# Side-chain replacements in a minibinder against TsaE

The target was the tRNA threonylcarbamoyladenosine biosynthesis protein TsaE from Cyanophyceae.

Target sequence: MPDAGLPHPESPTTEPSDLTATLPNAEATRALGEHWGRSLPAGTVLLLYGDLGSGKTTLVQGIGKGLGIVDPIVSPTFTLINEYLEGRLPLYHFDLYRLTNADTHGLAPDIYWDSTEYEPGLVVVEWAERLEYYPPQYLKIELSIEPRISGRSIHITPFGLNIFEVLFDGIFSNV

Starting binder sequence: MGYADGLEIDEEEFESLSPEEQEGVRILAEALGELAEELGGIRIEVRPTEQFREYARKLLRRFR

Structure prediction before any mutation:
């Protein structure tokens, strides 16, 4: 618990403007990802939470397709990060499933979201609960399986940003 | 409740919004309804926080 309280700039007294969405099936999860790949602004950080089978990798595969990435998107469980530079924006895809609490600083994920060493793009982190520190701005994305159907529920919580601007402004960018 | 297939807001809370905010919500709901059709029926639920109200007013100013 070495970084408790320091990486999260938001106060518990701040009124959050979160969103809940219902995804009726796995194809809707992929389609949402495709929309985000086409519309999310550079510098967006998505921290993905959810049990095995909740759709995290499906969502990232959609994002890659929406960005125009032709290479297969696979979770980098052993390499910790895969970089895809060919699309509309860079995609920096982390999978922290195998990360132990002692190894997070060696990974240095902040160089990808700080825009100091790398071109600003989309940072997507699977198993984000393994992080020891957080970016100053991100979306927390919680996927859960809908009981008794094959759908998903997604709960999106913003930290340090306006969720509506990040998620919805791109819908209006061609007008 | 439910205004477009893609956007859900509590009817009583919607009625409490200013006319400007209501019109901004209608603009957003139309766009999200079109998106929901594209995405196979995604449905988004919002609460009308001050941040949401500000965004609705911003949309109206942009598209008035």
């Amino acid at each position: 618990m070495p970084d408790a309280g320091l990486p999260h700039p938001e106060s518990p007294t701040t009124e959050p403007s979160d969103l809940t969405a219902t995804l009726p099936n796995a194809e809707a999860t992929r389609a949402l990802g495709e929309h985000w790949g086409r519309s999310l602004p550079a510098g967006t950080v998505l921290l993905l939470y959810g049990d095995l089978g909740s759709g995290k990798t499906t969502l990232v595969q959609g994002i890659g397709k929406g960005l125009g990435i032709v290479d297969p998107i696979v979770s980098p469980t052993f390499t910790l990060i895969n970089e895809y530079l060919e699309g509309r924006l860079p995609l920096y895809h982390f999978d922290l499933y195998r990360l132990t609490n002692a190894d997070t600083h060696g990974l240095a994920p902040d160089i990808y979201w700080d825009s100091t060493e790398y071109e600003p793009g989309l940072v997507v982190v699977e198993w984000a609960e393994r992080l020891e520190y957080y970016p100053p701005q991100y979306l927390k994305i919680e996927l859960s399986i809908e009981p008794r159907i094959s759908g998903r529920s997604i709960h999106i919580t913003p930290f340090g940003l306006n969720i509506f601007e990040v998620l919805f402004d791109g819908i209006f960018s061609n007008v | 409740m439910g205004y477009a297939d893609g956007l859900e807001i509590d009817e009583e809370e919607f009625e409490s919004l200013s006319p400007e905010e209501q019109e901004g919500v209608r603009i957003l709901a139309e766009a999200l309804g079109e998106l929901a059709e594209e995405l196979g029926g995604i449905r988004i639920e919002v609460r009308p926080t001050e941040q949401f109200r500000e965004y609705a007013r911003k949309l109206l100013r942009r598209f008035r």

Every structure and outcome below reflects a model's prediction of the interface, and none was measured in a laboratory.

Mutant 1. In the binder, Leu28Ala/Glu45Asp changed a leucine that lay against the target's Phe168 and Phe172, and a strand residue whose backbone hydrogen-bonded to target Thr20. The pair was notable for impairing predicted binding, and the starting design was kept. Asp45 preserved the backbone bond, but Ala28 only grazed Phe172. Alanine was probably too short to cover the aromatic rings.

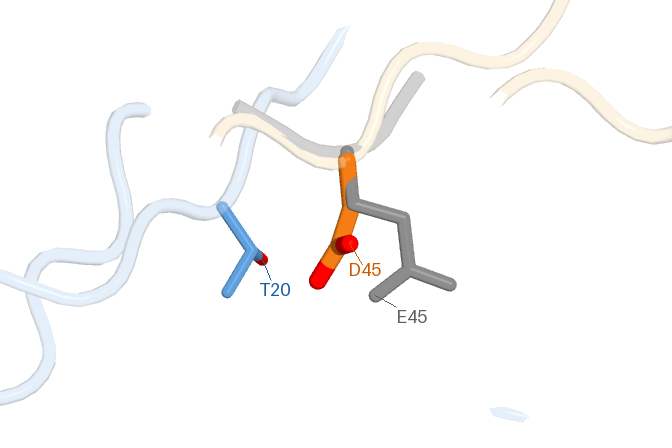
Glu45Asp beside target Thr20, with the old side chain gray, the new one orange and the target blue, as in all close-ups. Dashes in these pictures mark polar contacts in a single prediction; some don't hold up in repeat predictions, and the text doesn't count them.

Mutant 2. Ala31Ser/Gly41Met replaced an alanine resting on target Phe172 and a loop glycine that brushed target Thr22 and Pro24. When introduced into this binder, the pair greatly impaired predicted binding. Both positions kept their contacts, although binder Tyr55 lost its hydrogen bond to the backbone of target Asp169. These small differences did not explain so large a drop.

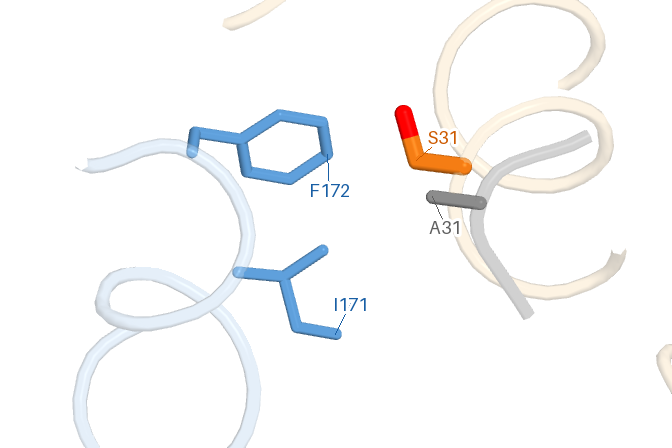
Ala31Ser with target Ile171 and Phe172.

Mutant 3. Leu32Phe/Gln51Lys/Phe52Tyr altered binder residues facing the target's aromatic patch. Leu32 had touched Phe168, Phe52 had touched Phe164, and Gln51 had hydrogen-bonded to Ser17 while lying against Asn162 and Phe164. The model's verdict was severely impaired binding. No reliable arrangement of the complex emerged, so added bulk and added charge could not be told apart as causes.

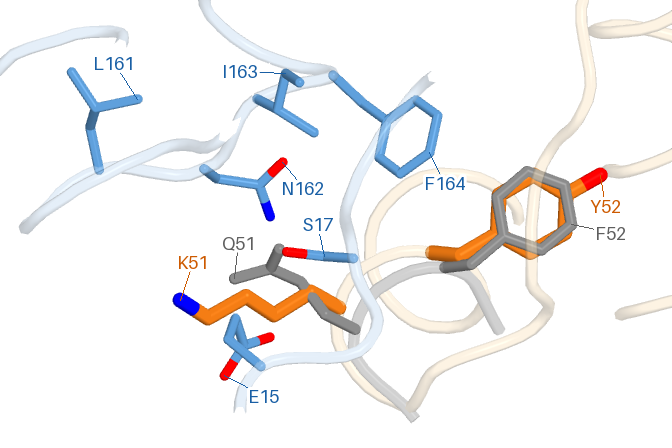
Gln51Lys and Phe52Tyr near target Ser17, Asn162 and Phe164.

Mutant 4. Leu28Asn/Phe63His replaced the binder's leucine on target Phe168 and Phe172, and its phenylalanine on target Phe172 and Val175. The predicted effect on binding, judged against the best design so far, was a large reduction. The model could not place the binder with confidence. Both new side chains were more polar, which probably suited this hydrophobic surface poorly.

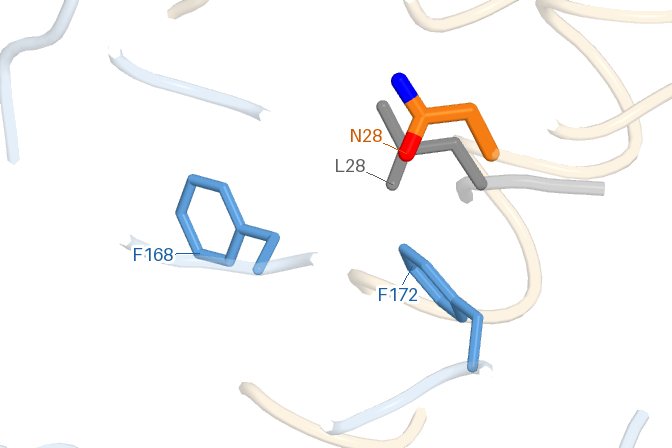
Leu28Asn with target Phe168 and Phe172.

Mutant 5. Ala31Gln/Ile42Asp changed the binder's alanine on target Phe172 and a loop isoleucine nestled among target Ala21, Leu23 and Leu32. According to the model, binding moved sharply downward, and the binding geometry was uncertain. Burying a carboxylate among nonpolar groups is costly, which made Asp42 a plausible cause, though Gln31 may have contributed.

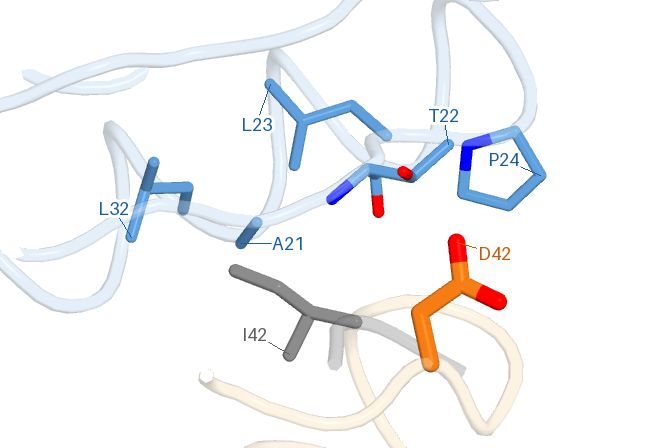
Ile42Asp among target Ala21, Leu23 and Leu32.

Mutant 6. Phe52Ile/Leu59Tyr altered two residues of the binder's third helix, which had contacted target Phe164 and Phe172, respectively. Following these replacements, predicted binding was much reduced. Both contacts survived, and Tyr59 added a hydrogen bond to target Asp169, but binder Gln51 lost its hydrogen bond to target Ser17 and its contact with Phe164. The new shapes may have shifted the helix at a cost the added bond could not repay.

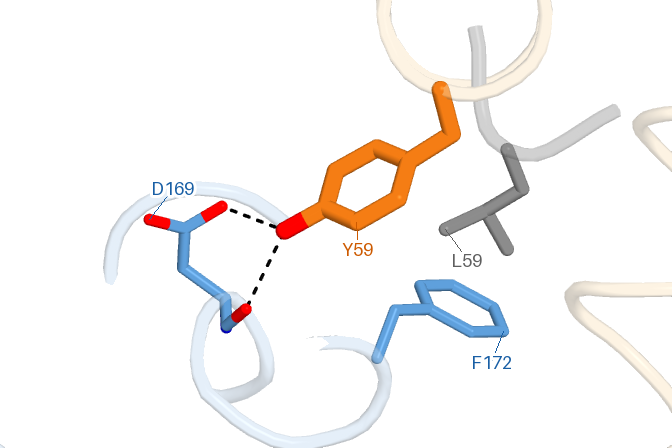
Leu59Tyr with target Asp169 and Phe172.

Mutant 7. Glu45Arg/Gln51Asn/Phe63Met changed the binder's strand residue paired with target Thr20, its glutamine on target Ser17, Asn162 and Phe164, and its phenylalanine on target Phe172 and Val175. The combination was of interest because it weakened predicted binding. Arg45 kept the backbone bond despite its reversed charge. Asn51 retained only Phe164, and Met63 scarcely reached Phe172, suggesting that both covered the target less well.

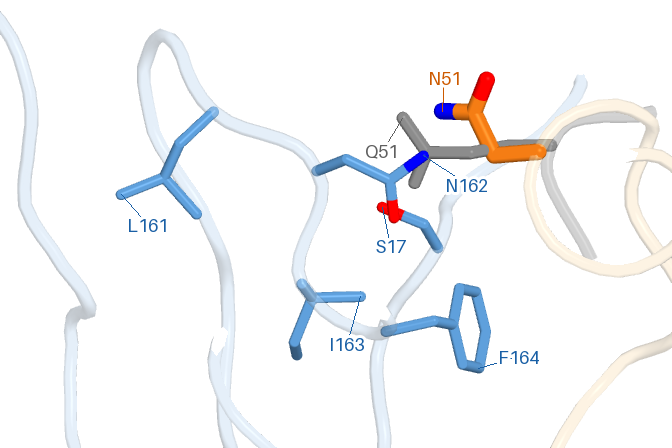
Gln51Asn near target Ser17, Asn162 and Phe164.

Mutant 8. Leu59Phe/Phe63Met replaced two binder residues that shared target Phe172, the second also touching Val175. Once introduced, the pair impaired modelled binding. Phe59 stayed on Phe172, but Met63 made no lasting contact, and a new salt bridge from binder Arg62 to target Asp169 did not compensate. As in mutant 7, flexible methionine seemed a poor substitute for the flat ring.

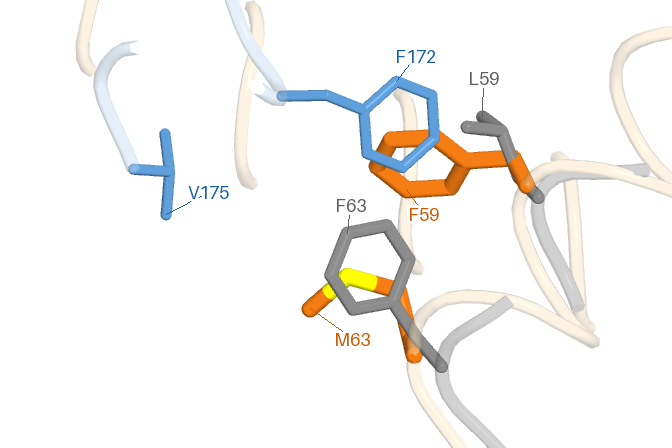
Leu59Phe and Phe63Met with target Phe172 and Val175.

Mutant 9. Leu39Phe/Glu45Asn/Leu59Asn changed the binder's leucine against target Ala31, Leu32 and His35, its strand residue opposite target Thr20, and its leucine on target Phe172. The model reported strongly impaired binding and found no dependable placement. Phe39 may have crowded the target helix, while Asn59 removed nonpolar surface that had covered Phe172.

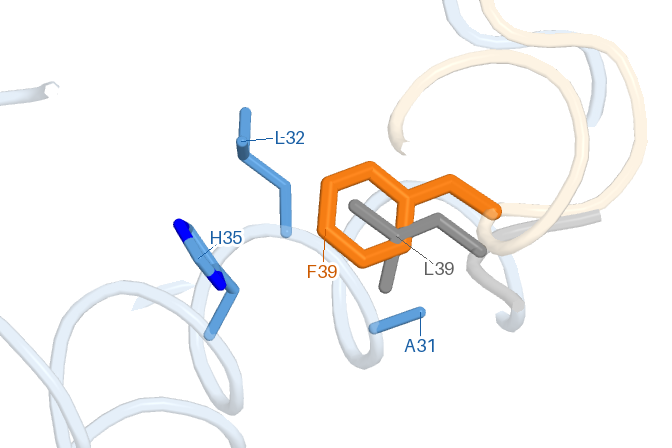
Leu39Phe with target Ala31, Leu32 and His35.

Mutant 10. Glu38Ser/Phe52Tyr replaced a binder glutamate in marginal contact with target Arg38 and the phenylalanine on target Phe164. The computed effect on binding, relative to the best design so far, was a reduction. Ser38 made no consistent contact. Tyr52 stayed on Phe164, but binder Leu28 left target Phe168 and binder Gln51 left Phe164. Either the lost charge or the added hydroxyl could have been responsible.

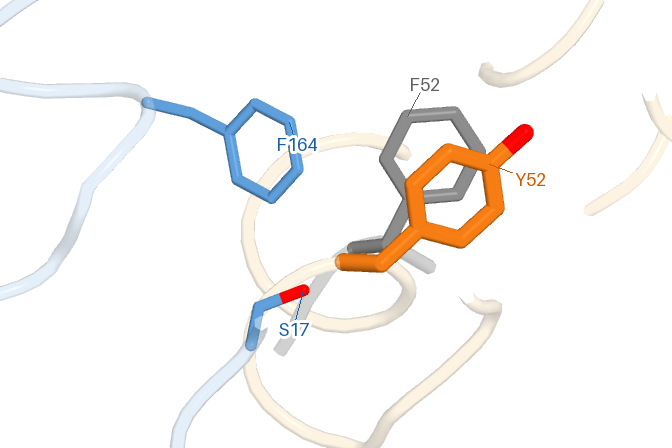
Phe52Tyr with target Ser17 and Phe164.

Mutant 11. Leu28Ile/Phe52Leu/Tyr55Asn changed the binder's leucine on target Phe168 and Phe172, its phenylalanine on target Phe164, and a tyrosine that spanned target Phe164, Glu165 and Phe168 and hydrogen-bonded to Asp169. Modelled binding moved steeply downward. Ile28 now met Phe164, Ile171 and Phe172, and Leu52 kept Phe164. Asn55 touched Phe164 and Phe172 but bonded to target Asn162 instead of Asp169. Losing the tyrosine's reach probably helped to disturb the fit.

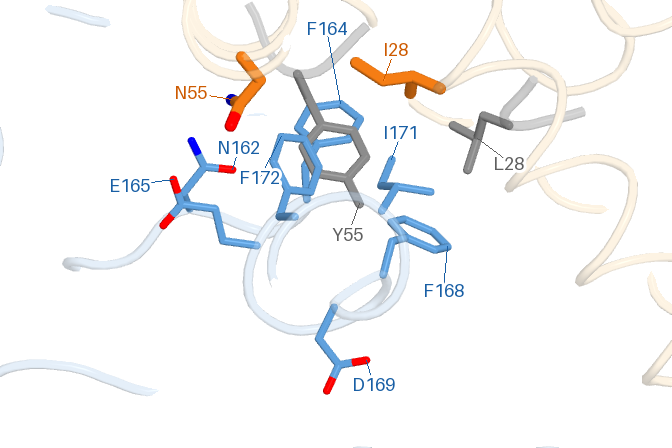
Tyr55Asn and Leu28Ile with target Asn162, Phe164, Phe168, Asp169 and Phe172.

Mutant 12. Ala31Lys/Phe52Leu replaced the binder's alanine on target Phe172 and its phenylalanine on target Phe164. Following the change, predicted binding was enhanced, and this mutant became the best design so far. Lys31 lay across target Ile171 and Phe172, plausibly using its hydrocarbon stem while its charge stayed exposed. Leu52 kept Phe164, binder Val46 joined it there, and binder Gln51 gained a hydrogen bond to the backbone of target Leu161. Neither replacement could be credited alone, and Leu52 had also appeared in mutant 11.

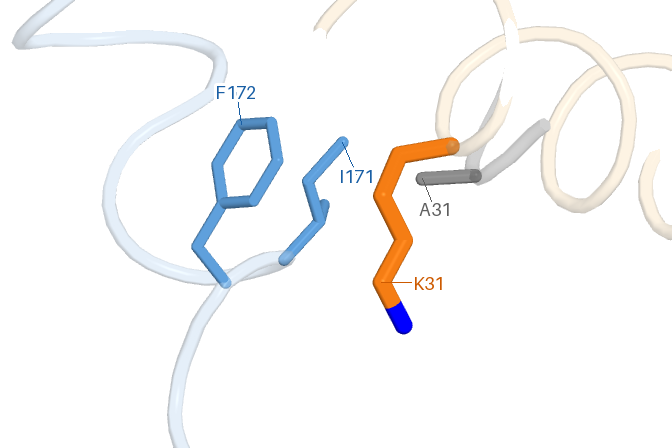
Ala31Lys with target Ile171 and Phe172.

Mutant 13. Leu39Glu/Leu52Glu/Lys58Tyr, made in mutant 12, changed the leucine on target Ala31, Leu32 and His35, the leucine on target Phe164, and a lysine salt-bridged to target Glu165 and Asp169. The set drew attention by greatly impairing predicted binding. No trustworthy complex was obtained. Placing acids at nonpolar sites while removing a positive partner for the target's acids was probably unfavorable on both counts.

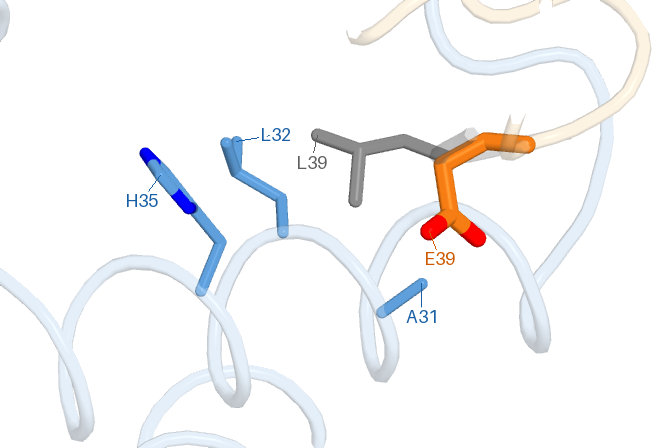
Leu39Glu, laid onto the earlier design's pose, with target Ala31, Leu32 and His35.

Mutant 14. Gly41Val/Glu45Pro/Leu52Phe changed the binder's glycine near target Pro24, its strand residue bonded to target Thr20, and its leucine on target Phe164. Introduced into mutant 12, they severely impaired predicted binding. Phe52 kept Phe164 and Val41 just skimmed target Thr22, but the backbone bonds from binder positions 45 and 43 to Thr20 and Thr22 disappeared. Proline lacks an amide hydrogen and restricts the backbone, so it probably broke the strand pairing.

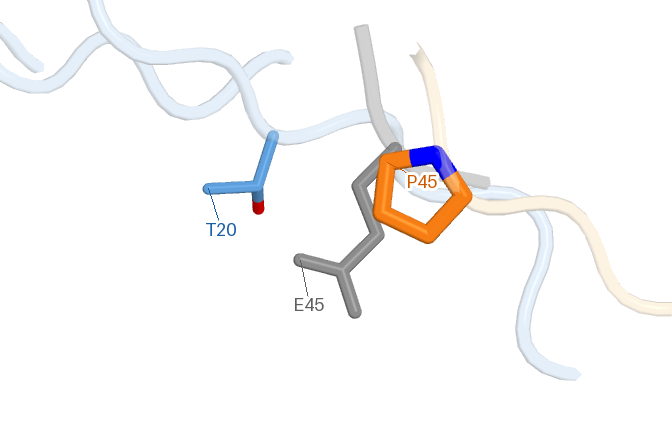
Glu45Pro opposite target Thr20.

Mutant 15. Ala4Asn/Gly6Ala/Leu39Val changed two binder loop residues with no persistent target contact and the leucine on target Ala31, Leu32 and His35. The model indicated improved binding, and this mutant succeeded mutant 12 as the best design so far. Asn4 and Ala6 still made no stable contact, and Val39 retained only Ala31. However, binder Ile42 gained target Ala21 and Leu32, and binder Ile44 gained target Phe168. The smaller valine may have let these neighbors settle closer, although the loop replacements could have acted indirectly.

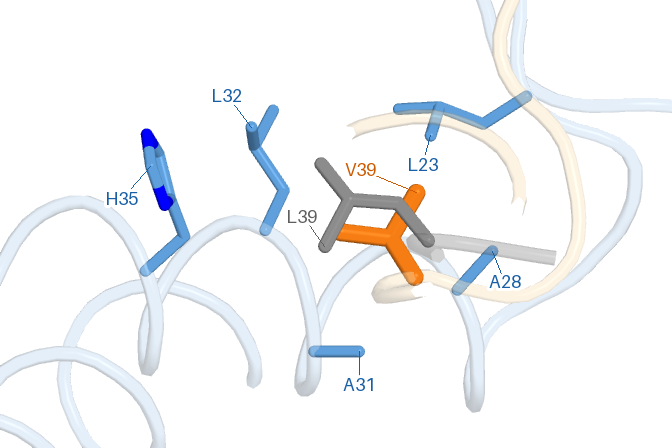
Leu39Val with target Leu23, Ala28, Ala31, Leu32 and His35.

Mutant 16. Glu54Asp/Phe63Leu, made in mutant 15, replaced a glutamate at the fringe of target Asn162 and the phenylalanine on target Phe172. Against the best design so far, the predicted effect on binding was a large reduction. Asp54 only brushed target Thr14, and Leu63 touched target Val175 instead of Phe172. Binder Tyr55 also lost target Phe168 and its bond to the Asp169 backbone. The ring at position 63 may have helped to seat the whole helix.

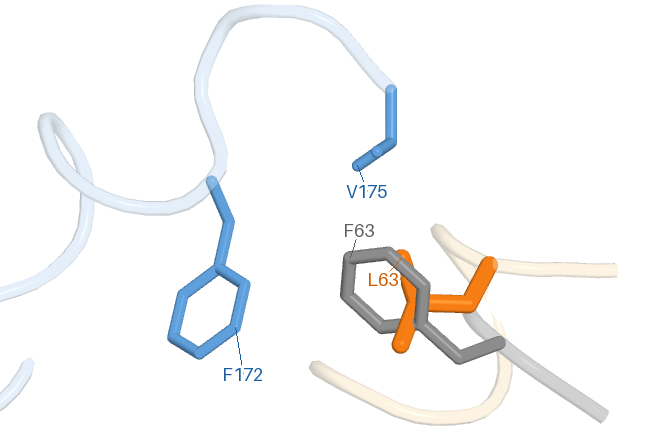
Phe63Leu with target Phe172 and Val175.

Mutant 17. Lys31Met/Gly41Tyr/Ile44Ser changed the binder's lysine on target Ile171 and Phe172, its glycine bordering target Thr22, Leu23, Pro24 and Ala28, and its isoleucine on target Leu19 and Phe168. Per the model, binding fell far below that of mutant 15. Met31 met Phe168 and Phe172, while Tyr41 and Ser44 hydrogen-bonded to the target backbone at Thr22 and Asp18, respectively. Binder Ile27 and Leu28 both left Phe172. The polar gains apparently could not offset the lost hydrophobic packing.

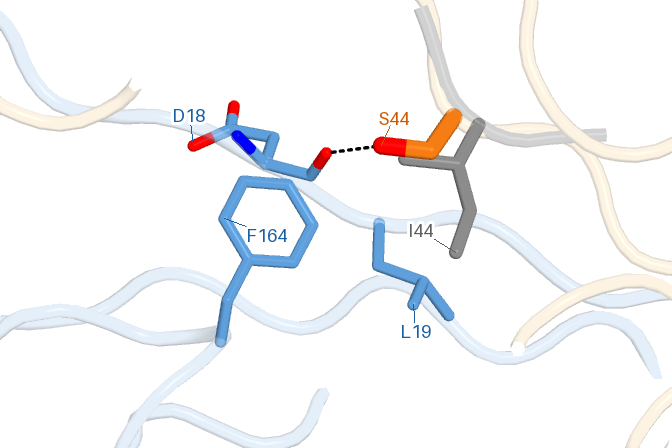
Ile44Ser, with the old binder laid onto the new pose, near target Asp18, Leu19 and Phe164.

Mutant 18. Val39Phe/Leu59Ala replaced the binder's valine on target Ala31 and its leucine on target Phe172. Following these replacements, predicted binding was greatly reduced. Phe39 reached target Ala31 and His35, but Ala59 no longer held the target, and binder Ile27, Leu28 and Ile42 lost target Phe172, Phe168 and Ala21, respectively. Excess bulk at one site and a gap at the other may have tilted the binder.

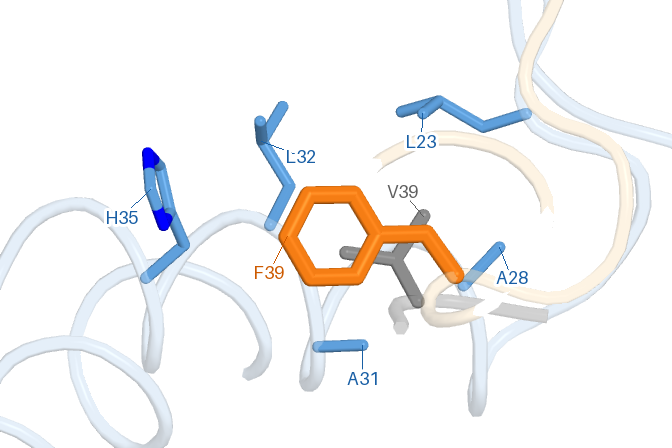
Val39Phe with target Leu23, Ala28, Ala31, Leu32 and His35.

The best design overall was mutant 15, which carried Ala4Asn/Gly6Ala/Ala31Lys/Leu39Val/Phe52Leu. It had a confidently modelled interface and was predicted to bind better than the starting design.

Final binder sequence: MGYNDALEIDEEEFESLSPEEQEGVRILAEKLGELAEEVGGIRIEVRPTEQLREYARKLLRRFR

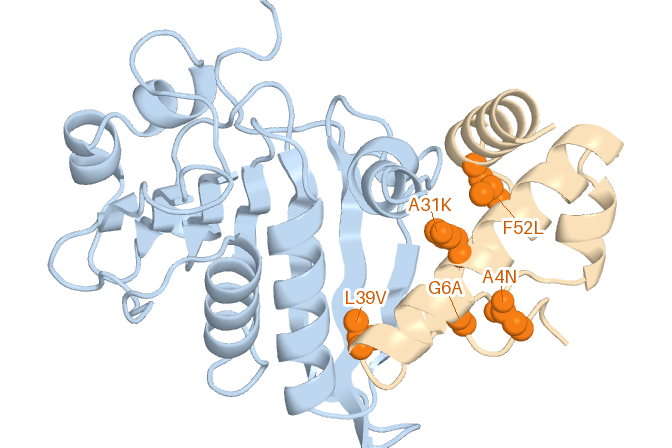
The final complex, with the target pale blue, the binder pale orange and the side chains that differ from the start as orange spheres.

Because replacements always came in groups, preferences at single positions remained inferences. The predictions favored hydrophobic coverage of the target's Phe164, Phe168 and Phe172 by binder Ile27, Leu28, Leu32, Ile44, Val46, Leu52, Leu59 and Phe63, with the stem of Lys31 at the edge. Binder Tyr55 joined this packing to hydrogen bonds with target Asp169. Nearby, the favored design had long polar side chains: Gln51 reaching the target backbone at Leu161 and Ile163, and Lys58 paired with target Glu165.

Along the target's Thr20 and Thr22, the predictions favored intact backbone pairing through binder positions 45 and 43, with nonpolar Ile42 against target Ala21, Leu23 and Leu32, and a compact aliphatic residue at binder position 39. They disfavored binders with proline in that strand, a side chain in place of Gly41, phenylalanine at 39, anything tested other than phenylalanine at 63, or acids and short polar residues at the hydrophobic positions.